A binder for this site on RuvA, a bacterial Holliday junction branch migration protein, here from Alistipes, faced a mixed chemical problem. The surface, largely helices and loops, set nonpolar side chains among acidic, basic and neutral polar ones. Covering the greasy parts meant also accommodating polar neighbours, which are costly to take out of water without a partner. No binding was measured: every structure and outcome here was computed.

Target sequence: MYEYISGPVAEVAPAYAVIDAGGVGYYLHISLETFSAIEHTETARLYVHYVVREDAQLLYGFATKTERELFRHLISVSGVGGNTARMILSTYSPRELQGIITSGNAVLLKNVKGLGLKTAQKIIVELSGKLMAPGADDG

Starting minibinder: SLEENDAREQRLLRMGEEYGNAPDEEVRRIFLEALSQALEGQVLIRKMLEAEAAARAARGEPQ

Computed backbone of the complex, before any changes:
């Protein structure tokens, strides 16, 4: 539904941002990485992942499409929900996370609260082939 | 890189100083938990990078 929300940053904190778009304040859940990118900006464009549940409607905001893509890959893994994925993306930068997954370092992933070794290994197995850099040699 | 690891660690420490006293208890709790995990992650990544550098030096490889 929403690709991005763009406008003045009405409020920003490490866990959320409020973007004023057309007179509507959108509350978006963000990672520490996204917070770091926008904390000093007057305006921002946040790429959105929208979740609708019986008991909640949530907007997740990302400073980059790359971070949003990582988030979507993470939540595709059984046992990884939106809150866990946001915590992973707060714990490691996108570049660090891609390196952890491609190198198979389940121990570093297990550092994230609520993420067990089994789930960390699933993330690595399911995502390592999807996150290889475009210029990487297949050889 | 070690430079990027240090830079991110310094940003995280600054966030803790600036936002560690947020008045909303739930926001503060969520932030401090995420910050603690992020700082521990930076320590672990630094150890990994230092171990790689030490292994390369032990093999006699040029920089």
């Amino acid at each position: 539904m929403y690709e991005y929300i763009s406008g003045p940053v009405a409020e920003v904190a490490p866990a959320y941002a409020v973007i004023d778009a057309g007179g509507v304040g959108y509350y978006l859940h963000i990672s520490l990485e996204t917070f770091s990118a926008i904390e000093h900006t007057e305006t921002a464009r946040l790429y959105v992942h929208y979740v609708v549940r019986e008991d909640a409607q949530l907007l997740y905001g990302f400073a980059t499409k790359t971070e949003r893509e990582l988030f979507r890959h993470l939540i595709s893994v059984s046992g990884v929900g939106g809150n866990t994925a946001r915590m992973i993306l707060s714990t490691y930068s996108p570049r660090e996370l891609q390196g952890i997954i491609t190198s198979g370092n389940a121990v570093l992933l297990k550092n994230v609260k609520g993420l067990g070794l089994k789930t960390a290994q699933k993330i690595i197995v399911e995502l390592s082939g999807k996150l290889m850099a475009p210029g990487a040699d297949d050889g | 890189s070690l430079e990027e690891n240090d830079a991110r660690e310094q940003r995280l420490l600054r966030m803790g100083e600036e936002y560690g006293n947020a008045p909303d208890e739930e926001v503060r709790r969520i932030f401090l938990e995420a910050l603690s995990q992020a700082l521990e992650g930076q320590v672990l990544i630094r150890k990994m990078l230092e171990a790689e550098a030490a292994a390369r030096a032990a093999r006699g490889e040029p920089q």

The binder met the target with two helices. Each candidate was built from, and compared with, the incumbent, the best design up to that point. Mutations always refer to the binder, and target residues are labelled as such.

## Candidate 1

F31I and Q37V, both in helix 2, were predicted to diminish binding sharply. F31 had rested against target P14 and L32, while Q37 had lain along target M87, V112 and K113, hydrogen-bonding to the K113 backbone. The model could not place the variant reliably. Losing the ring, the polar amide or both might explain this.

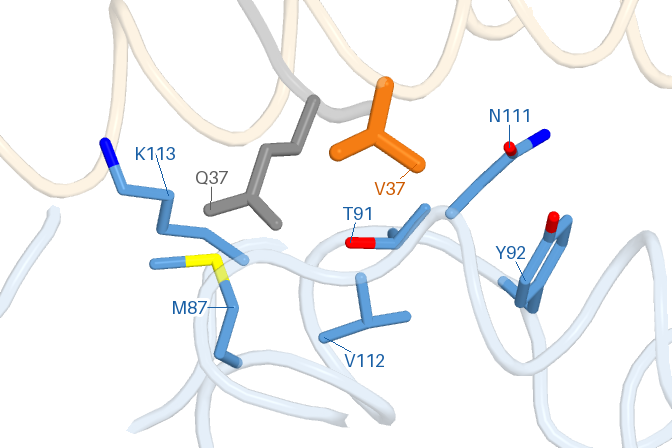
Q37V near target M87, V112 and K113, with the old side chain gray, the new one orange and target residues blue. These views use one predicted model apiece and draw its polar contacts as dashes; a bond that most other predictions lack is treated as absent in the text.

## Candidate 2

With V27A, L35V and A38F in helix 2, computed binding went far down. V27 and L35 had only grazed target Y16 and L32, respectively, whereas A38 sat against target T91. No dependable arrangement emerged. Phenylalanine may have been too large for the alanine's space, though it was not tested alone.

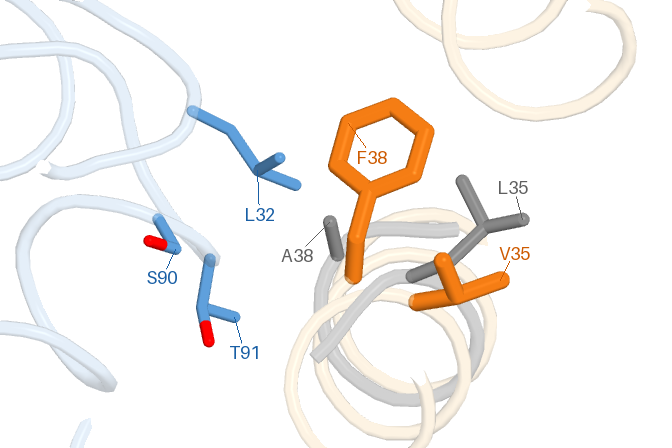
A38F and L35V with target L32, S90 and T91.

## Candidate 3

Y19E in helix 1 and E33D in helix 2 made the binder much less likely to bind, by the model. Y19 had covered target P14 and F35, and binder E33 had formed a salt bridge with target K113. The variant's placement was uncertain. Aspartate preserved the charge, so swapping a ring for a carboxylate beside nonpolar residues seemed the likelier problem.

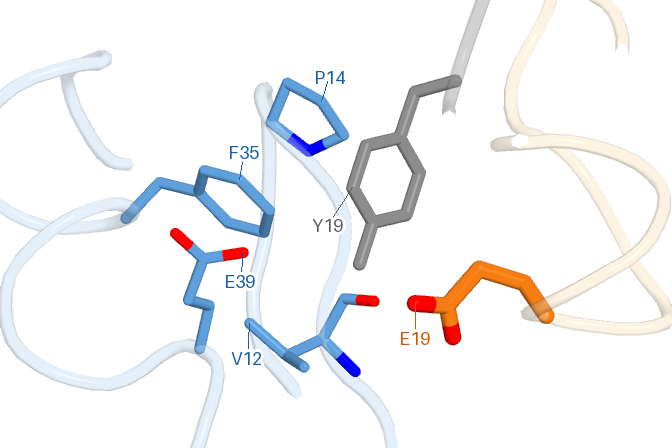
Y19E, laid onto the earlier design's pose, near target P14, F35 and E39.

## Candidate 4

Predicted binding was reduced by R8M in helix 1. The arginine had formed salt bridges with target E33 and E96, hydrogen-bonded to the backbone of target S90 and T91, and leaned on target Y92 and S93. Methionine offers length without charge or hydrogen-bond donors, which probably explained why the complex could no longer be modelled with confidence.

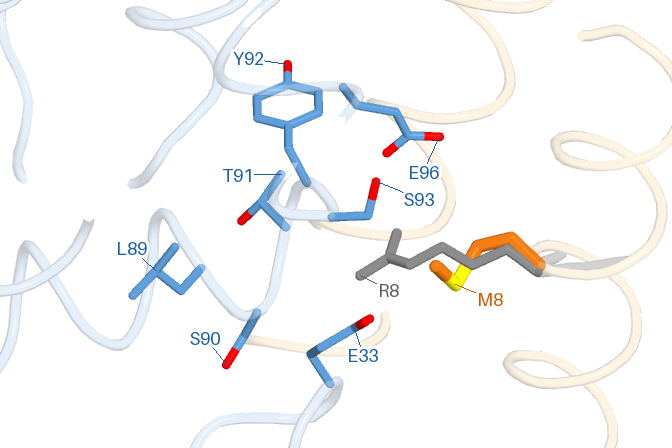
R8M among target E33, S90, T91 and E96.

## Candidate 5

The modelled interface deteriorated badly with R8T in helix 1 plus G41I and Q42N in helix 2. Besides the arginine's network, the mutations altered a glycine skimming target T91, Y92 and N111, and shortened a glutamine hydrogen-bonded to target E96. No trustworthy complex resulted. Losing R8 probably contributed, perhaps compounded by crowding at 41.

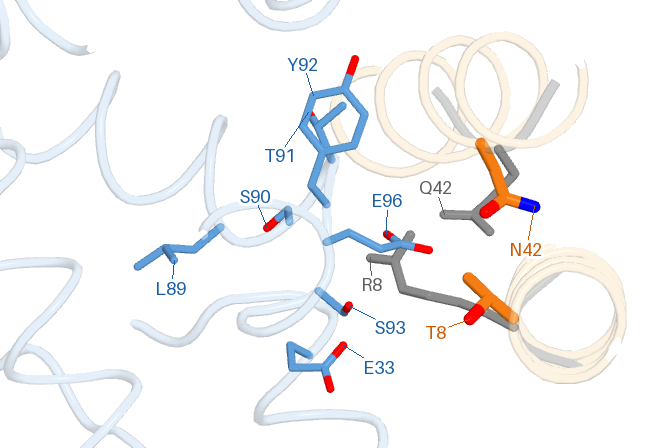
R8T and Q42N, laid onto the earlier design's pose, near target E33, T91 and E96.

## Candidate 6

E4Y and Y19I in helix 1, together with E33W in helix 2, sent computed binding steeply down. The glutamates had paired with target R95 and K113, respectively, and the tyrosine had lain on target P14 and F35. With all three replaced and the binding geometry unresolved, no single cause could be assigned.

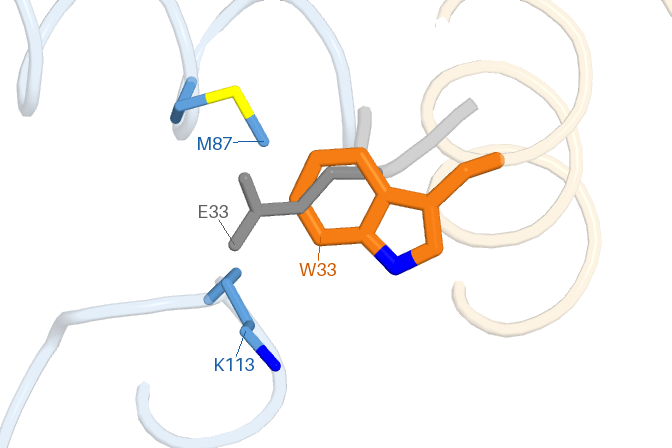
E33W beside target M87 and K113.

## Candidate 7

Combining Y19D in helix 1 with A34F in helix 2 was predicted to diminish binding greatly. The first put a charge where a ring had met target P14 and F35; the second added bulk where a methyl group had met target L32 and M87. Either might account for the model's failure to seat the binder convincingly.

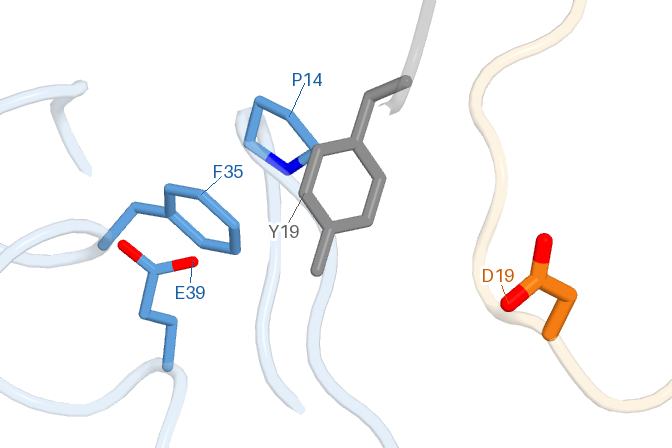
Y19D, laid onto the earlier design's pose, near target P14, F35 and E39.

## Candidate 8

E4Q in helix 1 and G41N in helix 2 left predicted binding greatly reduced. The E4 charge that had paired with target R95 was gone, and a side chain was added where glycine had brushed target T91, Y92 and N111. The docking became unreliable. Position 41 may have lacked room, but the two effects were not separated.

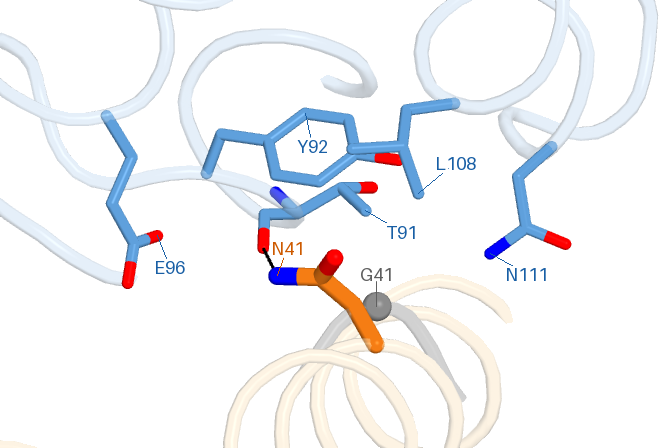
G41N near target T91, Y92 and N111.

## Candidate 9

After E40K in helix 2, predicted binding was essentially unchanged. Lysine lay against target N111 as glutamate had, and added a hydrogen bond to it. This neutral partner apparently tolerated either charge. The starting design remained the incumbent.

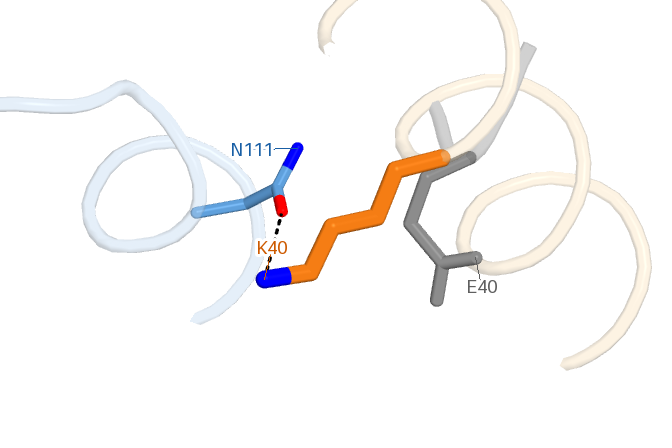
E40K beside target N111.

## Candidate 10

R8Q and E18N in helix 1, with I30Q in helix 2, made the design less likely to bind, by the model. Q8 kept none of the arginine's steady contacts. N18 removed a like-charge encounter with target E39, Q30 grazed target A15 as isoleucine had, and binder Q37 gained a hydrogen bond to the target N111 backbone. Losing the arginine's network probably outweighed any benefits.

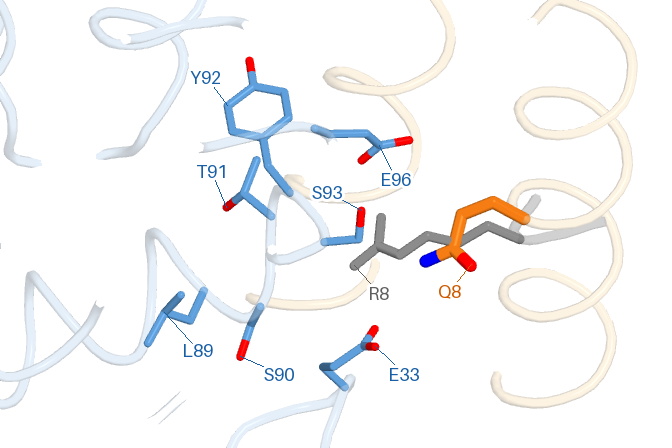
R8Q among target E33, S90, T91 and E96.

## Candidate 11

The modelled interface improved with E33D, Q37S and M48E, all in helix 2. D33 kept the salt bridge to target K113. S37 gave up glutamine's packing on target M87, V112 and K113 but still bonded to the K113 backbone; it also nestled against target T91, hydrogen-bonding to it, and reached target N111 through its own backbone. Where M48 had only skimmed target N105 and L108, E48 hydrogen-bonded to the first and rested on the second. Better polar pairing plausibly helped, though the credit could not be divided. This became the incumbent.

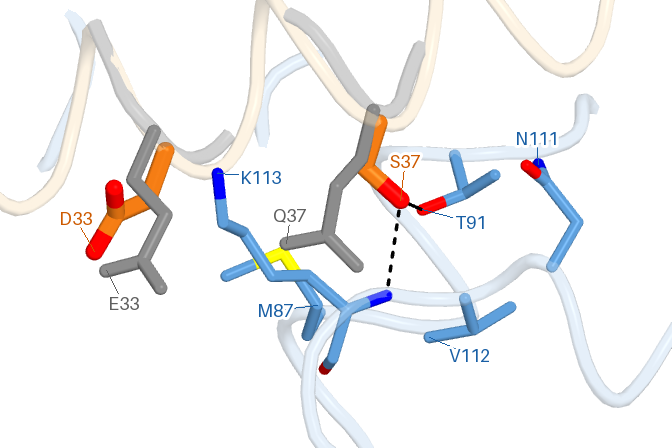
Q37S and E33D with target M87, T91, N111 and K113.

## Candidate 12

Computed binding held about level with E40A in helix 2. Alanine made only glancing contact with target N111, where glutamate had packed, suggesting that this contact contributed little. The incumbent stayed.

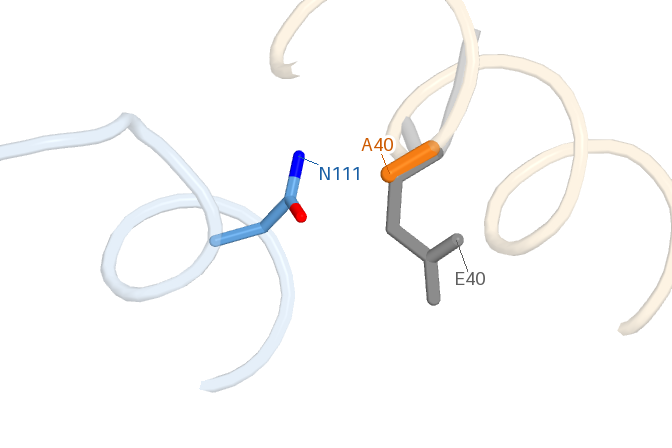
E40A beside target N111.

## Candidate 13

E4A in helix 1 and E40K in helix 2 were together predicted to boost binding. A4 lost the salt bridge to target R95 and made no lasting contact, while K40 lay against target N111 like its predecessor. The contacts did not explain the gain, and E40K alone had been neutral in an earlier background. Both mutations were carried forward.

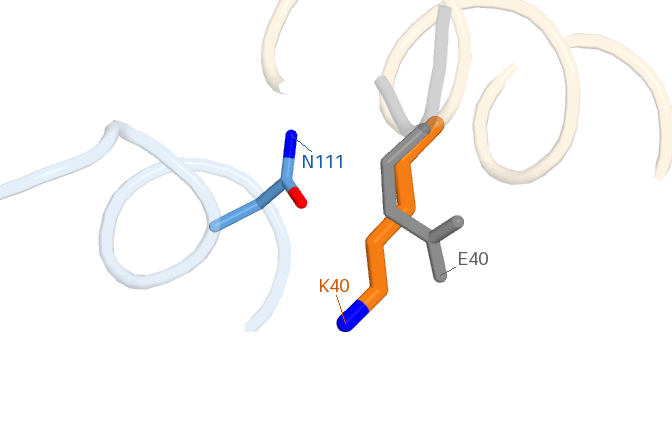
E40K next to target N111.

## Candidate 14

Computed binding fell a long way with R8K in helix 1 plus L35M and E48L in helix 2. Of the arginine's contacts, lysine kept only the salt bridge to target E96. L48 lost the hydrogen bond to target N105 and the packing on target L108, M35 still just grazed target L32, and binder A38 no longer sat against target T91. A single amino group seemed unable to replace arginine's branched set of donors, although the other losses may also have mattered.

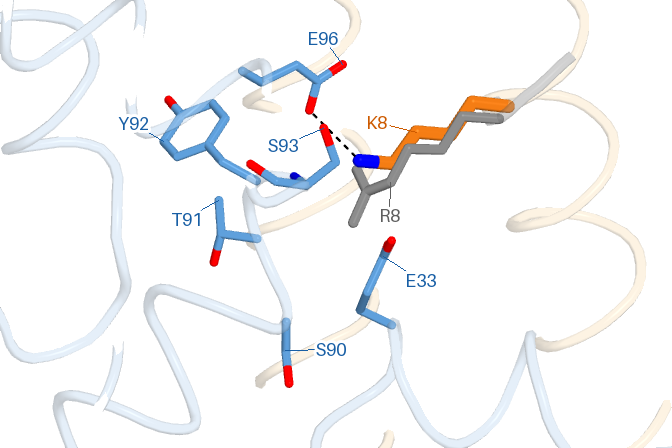
R8K among target E33, S90, T91 and E96.

## Candidate 15

Y19K in helix 1 and A34G in helix 2 made binding far less likely, by the model. In the incumbent, Y19 covered target P14 and F35 and also hydrogen-bonded to target E39, while A34 touched target L32 and M87. The variant found no credible placement. Both mutations plausibly weakened nonpolar packing, and glycine also tends to loosen helices.

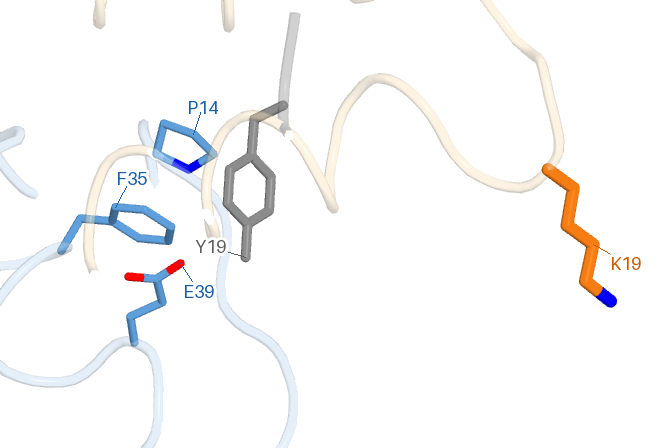
Y19K, laid onto the earlier design's pose, near target P14, F35 and E39.

## Candidate 16

With A34I in helix 2, the modelled interface deteriorated. Isoleucine still met target L32 and M87, but binder S37 lost its packing on target T91 and its hydrogen bond to the target K113 backbone. The larger, branched side chain probably propped the helix away, disturbing a neighbour one turn along.

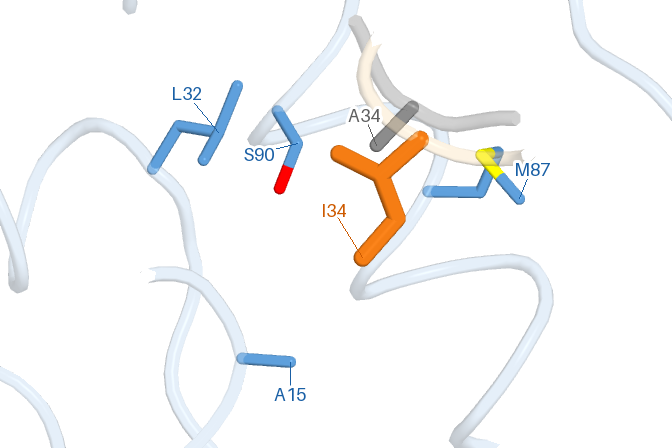
A34I near target A15, L32, M87 and S90.

## Candidate 17

F31R in helix 2 was predicted to diminish binding severely. Arginine retained contact with target P14 but lost target L32. Binder L35 now packed against that leucine, while binder R8 lost its salt bridge to target E96. A charged group seemingly suited this nonpolar patch poorly and shifted the wider interface.

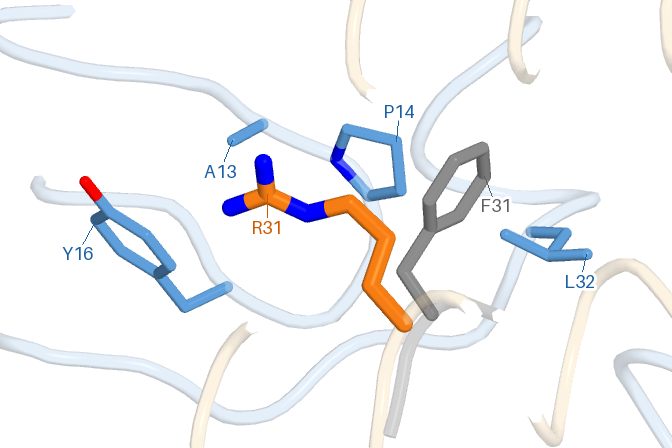
F31R near target P14, Y16 and L32.

## Candidate 18

Predicted binding was improved by A22L, in the loop between the two helices. Alanine had made no consistent target contact, whereas leucine reached target P14. It probably extended the nonpolar cover supplied by binder Y19 and F31, and the mutation was kept.

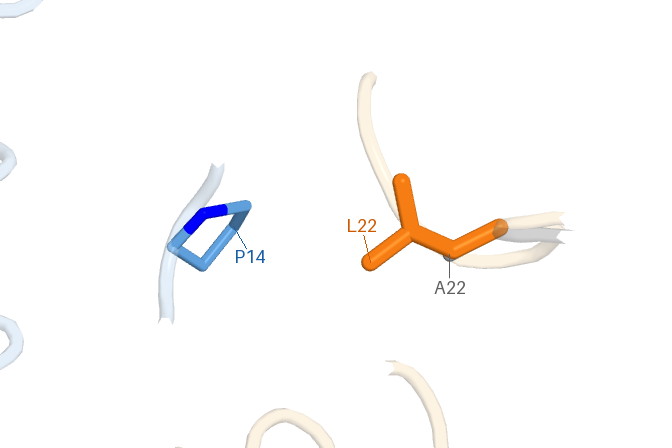
A22L beside target P14.

## What the predictions favor

Candidate 18 was the best design overall. Carrying E4A, A22L, E33D, Q37S, E40K and M48E, it had a confidently modelled interface and far better predicted binding than the start.

Final sequence: SLEANDAREQRLLRMGEEYGNLPDEEVRRIFLDALSSALKGQVLIRKELEAEAAARAARGEPQ

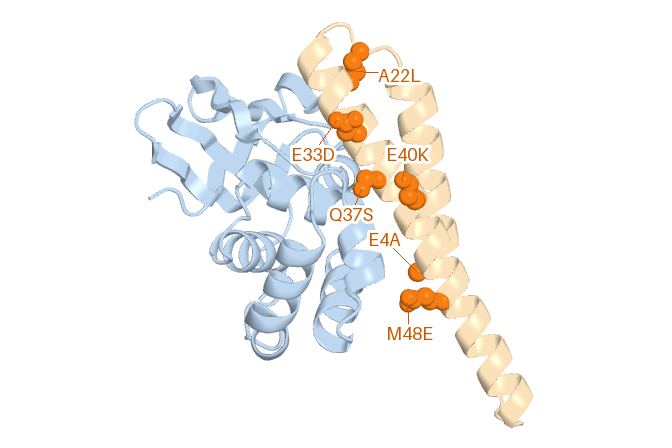
The final complex, with the target pale blue, the binder pale orange and side chains that differ from the start as orange spheres.

The predictions favor arginine at binder position 8, linking target E33 and E96 with the backbone of target S90 and T91. They also favor nonpolar cover around target P14, L32 and F35, from binder Y19, F31 and L22. Helix 2 fared best with alanine at 34, and with a polar set supported only as a group: D33 for target K113, S37 for target T91, and E48 for target N105. Position 40 was tolerant, and the salt bridge from position 4 was dispensable.

The modelled outcomes argue against replacing R8, putting charge at 31 or enlarging A34. Replacing Y19 or adding bulk at 38 or 41 also looked unfavorable, although those mutations were only tried alongside others.